# Antibody Fv mutations against holo-[acyl-carrier-protein] synthase

The target is holo-[acyl-carrier-protein] synthase from Undibacterium.

Target sequence: MIFGIGTDIVRSARIEQALQKREGRFAEKILGPQELNAFHYRSQPHFSKAVRYLATRFAAKEALSKAMGTGFRNPLSWHGVQVLNSDNGRPIFVFGEELQAWFQSRRLSAHVTISDEHEYAVAFVVIESLDSVCQK

Starting Fv: VH: EVQLVESGGGLVQPGRSLRLSCAASGFTFSKSNMHWVRQVPGKGLEWVSGIYWYGGTSGYVKSVKGRFTISRDNAKNSLYLQMNSLRAEDTALYYCVKGGYDSSGYNYLGSWGQGTLVTVSS VL: DIQMTQSPSTLSASVGDRVTITCRASQSVYSYLAWYQQKPGKAPKFLIYKAKKRARGTPSRFSGSGDGTEFSLTISSLQPDDFATYYCLELFSSKYTFGQGTKVEIK

All structures and effects on binding here come from a prediction model, so they are presumably reasonable guesses, but none is measured.

## CDR-H3 and the helix around N37

The first mutant is H:Y101R (H: and L: mark the binder's heavy and light chains, target residues have no prefix, and each chain is numbered sequentially). The tyrosine lies against N37 and Y41. The mutation is computed to be unfavorable. No reliable pose emerges, so contacts cannot explain the result, though a flexible, charged arginine may be a poor substitute for a flat ring.

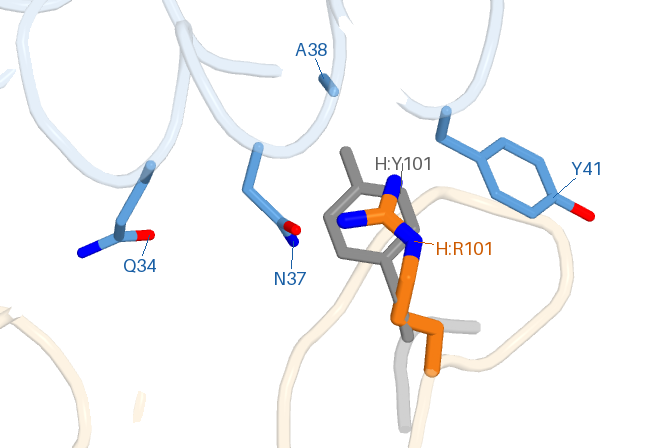
H:Y101R near Q34, N37, A38 and Y41, with the old side chain gray, the new one orange and target residues blue. Here and below, any dashes link polar atoms that lie close in one sampled model; the text goes by what most predictions agree on, which may be fewer bonds.

The next mutant pairs H:Y101Q with L:S93G, replacing the same tyrosine and a CDR-L3 serine that grazes Q34. It ranks worse than the starting design. Its placement on the target is again uncertain. Loss of the ring is a plausible cause, but the two mutations cannot be separated.

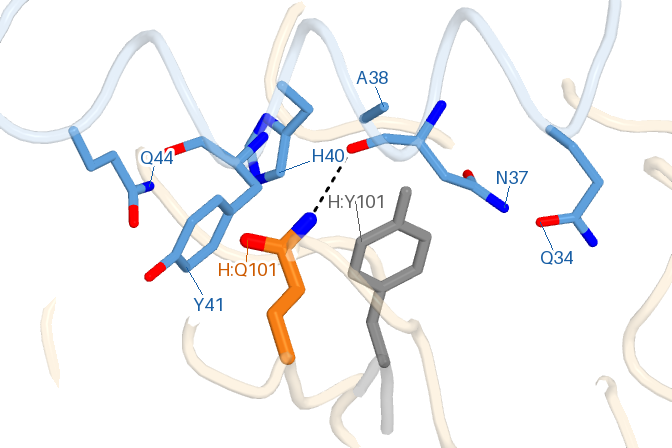
H:Y101Q with nearby target residues, including N37, H40 and Y41.

H:G99Q adds a side chain where glycine has no consistent contact with the target. The modelled interface improves greatly, and the mutation is kept. H:Q99 hydrogen-bonds to N37, while H40 gains a hydrogen bond from H:N33 and packing from H:Y52. Glutamine probably spans an empty gap and offers N37 a matching amide, which can both donate and accept hydrogen bonds.

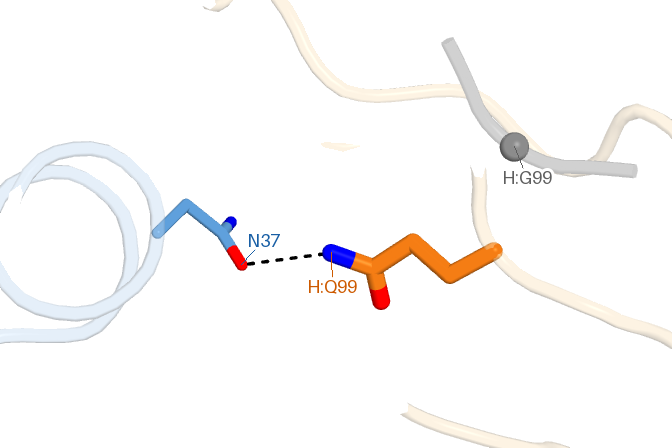
H:G99Q beside target N37.

## CDR-L3 at P33

L:S93Q replaces a serine that now only brushes P33. The mutant ranks about level with the best design so far and is not kept. Glutamine makes equally little contact, although H:Y54 picks up packing against G24. This position seems too peripheral for extra length to matter.

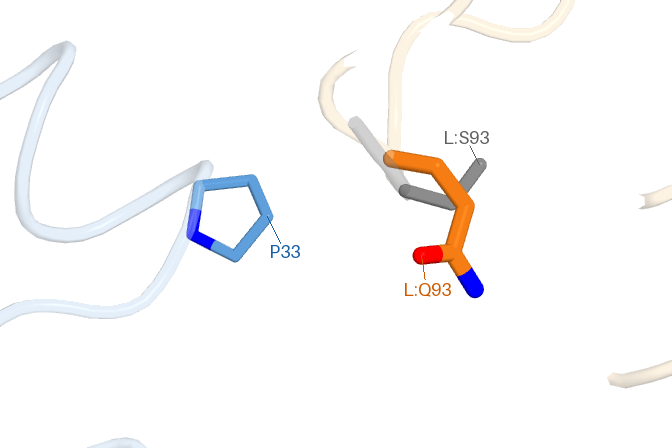
L:S93Q beside target P33.

L:S94G removes the neighboring side chain, which rests on P33. The mutation is predicted to be harmless but offers no gain, so serine stays. Glycine hardly reaches P33, suggesting that this small contact contributes little.

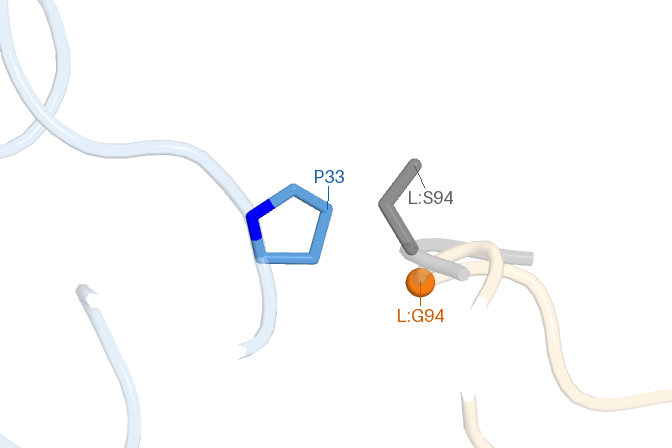
L:S94G beside target P33.

## CDR-H3 near Q34 and N37

H:N107S shortens an asparagine that both packs against N37 and hydrogen-bonds to it. The modelled interface is about as good as before, and the mutation is set aside. Serine preserves both interactions, so its hydroxyl apparently stands in for the amide.

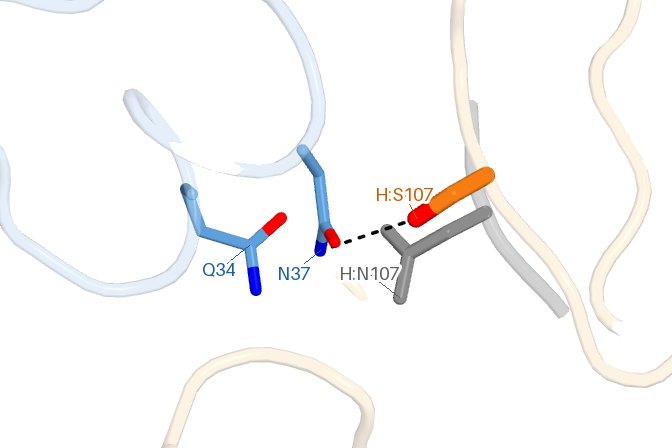
H:N107S with target Q34 and N37.

H:N107P replaces the same N37 partner with proline. This mutant is predicted to bind better and becomes the best design so far. Proline keeps the packing on N37 without the hydrogen bond, and other contacts shift. H:W53 gains L36 and F39, and the H:K31 backbone bonds to H40. Meanwhile H:K31 stops packing on Q44, and H:N33 and H:Y52 lose their H40 contacts. Proline restricts the backbone and may help seat the heavy chain differently, which could matter more than the lost bond.

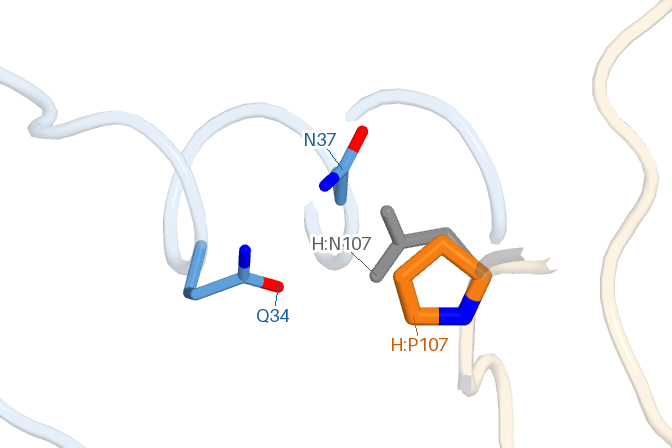
H:N107P with target Q34 and N37.

## The aromatic residues of CDR-H2 and CDR-L3

H:Y54F and L:F92W are made together. H:Y54 lies against G24, R25 and E28 and hydrogen-bonds to E28. L:F92 contacts Q34 and V94 and bonds to Q34 through its backbone. The pair is computed to be favorable, and both are carried forward. H:F54 retains the packing without the E28 bond, while L:W92 keeps the earlier contacts and adds L84. The larger indole may cover more hydrophobic surface, but this mutant alone cannot assign the credit.

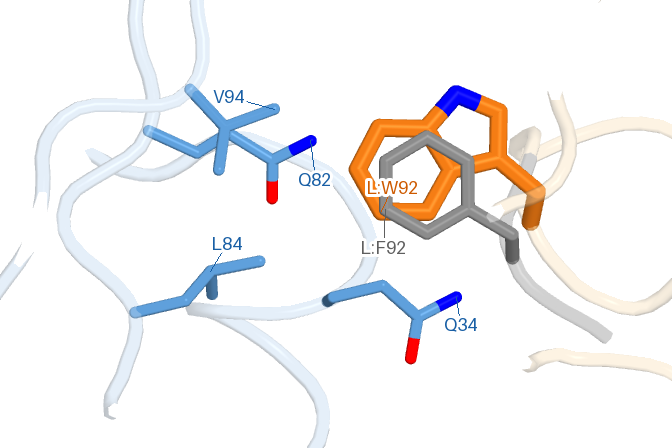
L:F92W among target Q34, Q82, L84 and V94.

H:F54Y returns the hydroxyl to the ring that sits on G24, R25 and E28, leaving L:W92 in place. The modelled interface deteriorates sharply. Tyrosine regains the E28 bond but trades G24 and R25 for H40. H:N33 and H:Y52 also return to H40, while H:W53 loses L36 and F39 and H:K31 loses its backbone bond to H40. Satisfying the hydroxyl seems to draw the loop into a poorer arrangement. Phenylalanine therefore matters in this background, whereas any independent benefit of L:W92 remains unproven.

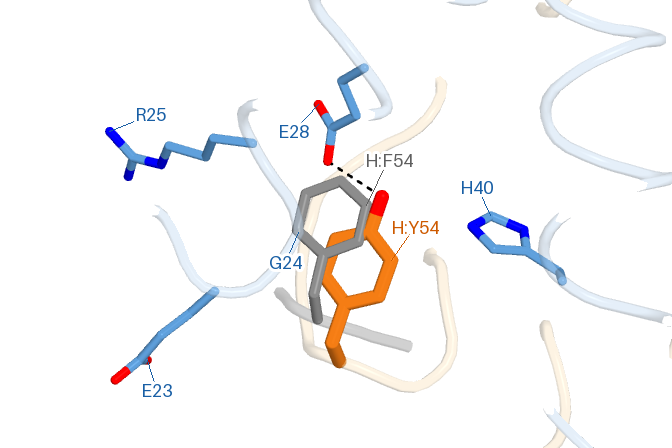
H:F54Y with target E23, G24, R25, E28 and H40.

## Around N37 and Y41

H:Q99V is combined with L:Y96W. The glutamine hydrogen-bonds to N37, which the tyrosine only skims. The mutant ranks far worse than the best design so far. Neither new residue holds a steady target contact. H:W53 leaves L36, H:F54 leaves R25, and the contacts around H40 rearrange. Short, nonpolar valine cannot replace the amide bond, a likely cost given the H:G99Q result, although the bulky tryptophan may share the blame.

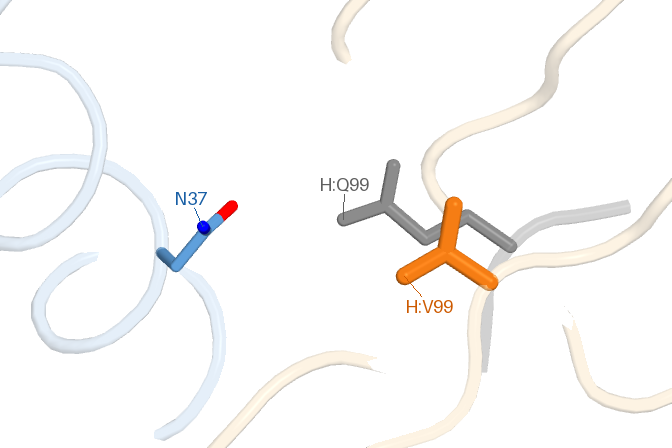
H:Q99V beside target N37.

H:S104N changes a CDR-H3 serine at the fringe of Y41. It is computed to be neutral and is not adopted. Asparagine is just as loosely engaged, probably because this position lies at the rim of the interface.

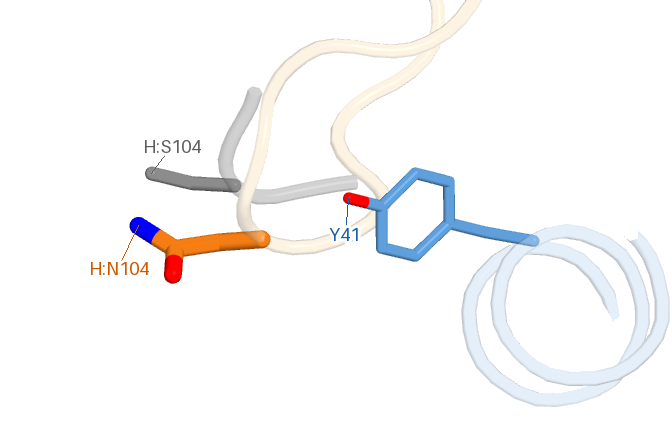
H:S104N beside target Y41.

## CDR-H2 between G24 and H40

H:W53A removes an indole that covers L36, F39 and H40. The mutant is predicted to bind far worse. Alanine retains only a glancing contact with H40, and although H:K31 gains packing on Q44, H:Y101 loses the hydrogen bonds it has by now formed with N37 and H40. The tryptophan likely both buries a hydrophobic patch and helps position the neighboring loop.

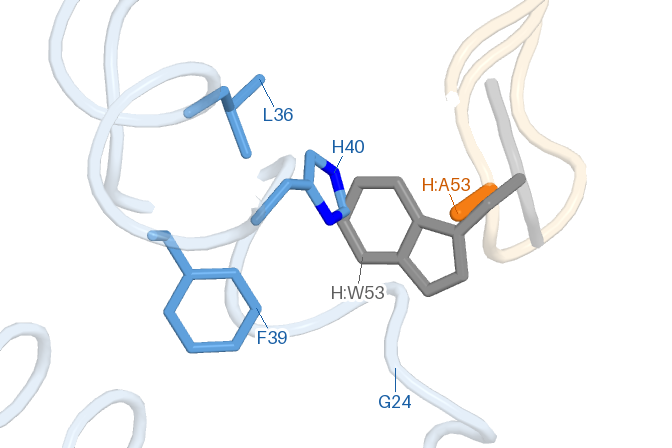
H:W53A with target G24, L36, F39 and H40.

H:F54Y is next paired with L:S94Q, changing the ring on G24, R25 and E28 and the serine on P33. The combination is computed to be strongly unfavorable. L:Q94 still rests on P33. Tyrosine again bonds to E28 and leaves R25 for H40, while H:W53 loses L36 and F39 and H:K31 loses its H40 bond. The resemblance to the single H:F54Y mutant points to the hydroxyl as the main cause.

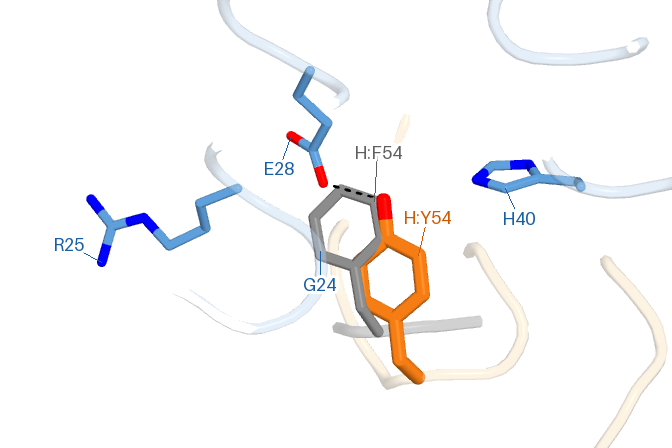
H:F54Y with target G24, R25, E28 and H40.

## Both CDR3 loops along Q34 to Y41

H:P107Q replaces the proline lying against N37. The ranking is essentially unchanged, and proline stays. Glutamine keeps that packing and adds a hydrogen bond to Q34, which may offset the loss of rigidity. Every residue tried here packs against N37, and a hydrogen bond to it appears optional.

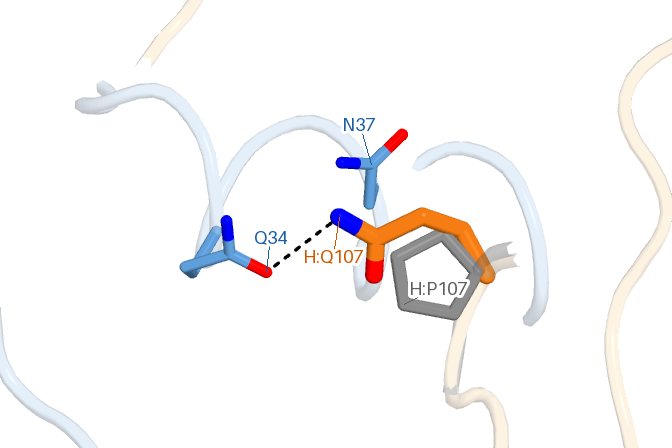
H:P107Q with target Q34 and N37.

L:L91Y enlarges a residue whose backbone hydrogen-bonds to Q34. The mutation is predicted to be very harmful. The model finds no dependable pose, leaving no contacts to interpret. One possibility is that the larger ring crowds CDR-L3 and displaces the backbone that meets Q34.

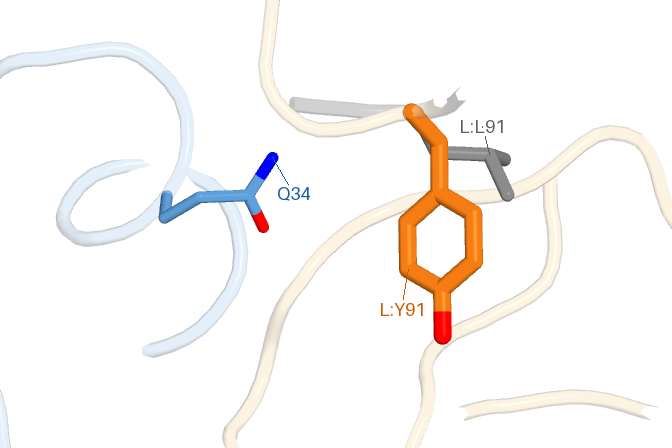
L:L91Y laid onto the earlier design's pose, beside target Q34.

H:Y101I replaces a tyrosine that now packs against N37, H40 and Y41 and hydrogen-bonds to N37 and H40. The mutant ranks worse than the best design so far. Isoleucine touches the same residues but forms neither bond, and H:S103 exchanges its backbone bond to Y41 for simple packing. Hydrophobic bulk alone seems insufficient on this partly polar face of the helix.

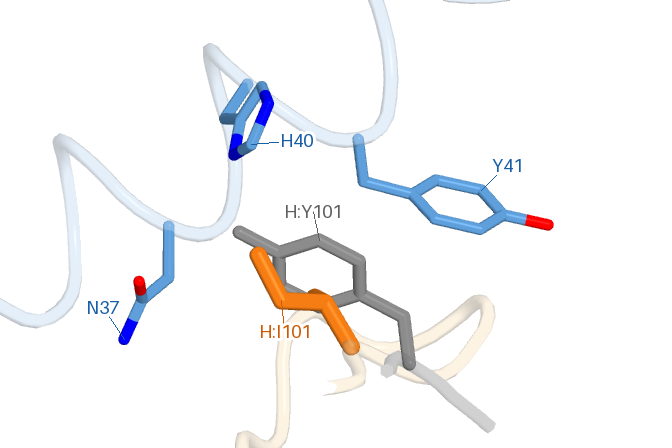
H:Y101I with target N37, H40 and Y41.

## The whole interface

The best design overall carries H:Y54F, H:G99Q, H:N107P and L:F92W. It is predicted to bind far better than the starting Fv, and its interface is modelled with confidence.

Final Fv: VH: EVQLVESGGGLVQPGRSLRLSCAASGFTFSKSNMHWVRQVPGKGLEWVSGIYWFGGTSGYVKSVKGRFTISRDNAKNSLYLQMNSLRAEDTALYYCVKQGYDSSGYPYLGSWGQGTLVTVSS VL: DIQMTQSPSTLSASVGDRVTITCRASQSVYSYLAWYQQKPGKAPKFLIYKAKKRARGTPSRFSGSGDGTEFSLTISSLQPDDFATYYCLELWSSKYTFGQGTKVEIK

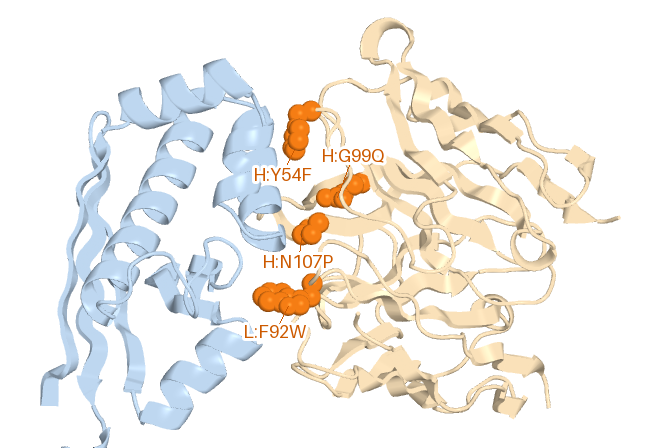
The final complex, with the target pale blue, the binder pale orange and the side chains that differ from the start as orange spheres.

The predictions favor a binder that meets the target's P33 to Q44 helix with both polar groups and rings. Around N37, H40 and Y41, they favor a long amide at H:Q99 and a ring that can hydrogen-bond at H:Y101. At H:107, proline ranks above asparagine, and glutamine does about as well as proline. In CDR-H2, they favor the large aromatic H:W53 over L36, F39 and H40, beside the hydroxyl-free H:F54 on G24, R25 and E28. The light chain holds Q34 through the backbones of L:L91 and L:W92, with the latter's ring covering L84 and V94.

The substitutions tried at L:S93, L:S94 and H:S104 make little difference when made alone. The changes to avoid, by these predictions, are removing the ring at H:53 or H:101, putting tyrosine at H:54 or L:91, and probably giving up the amide at H:99. An added hydrogen bond, such as the one to E28, is not favored when it comes at the cost of the surrounding packing.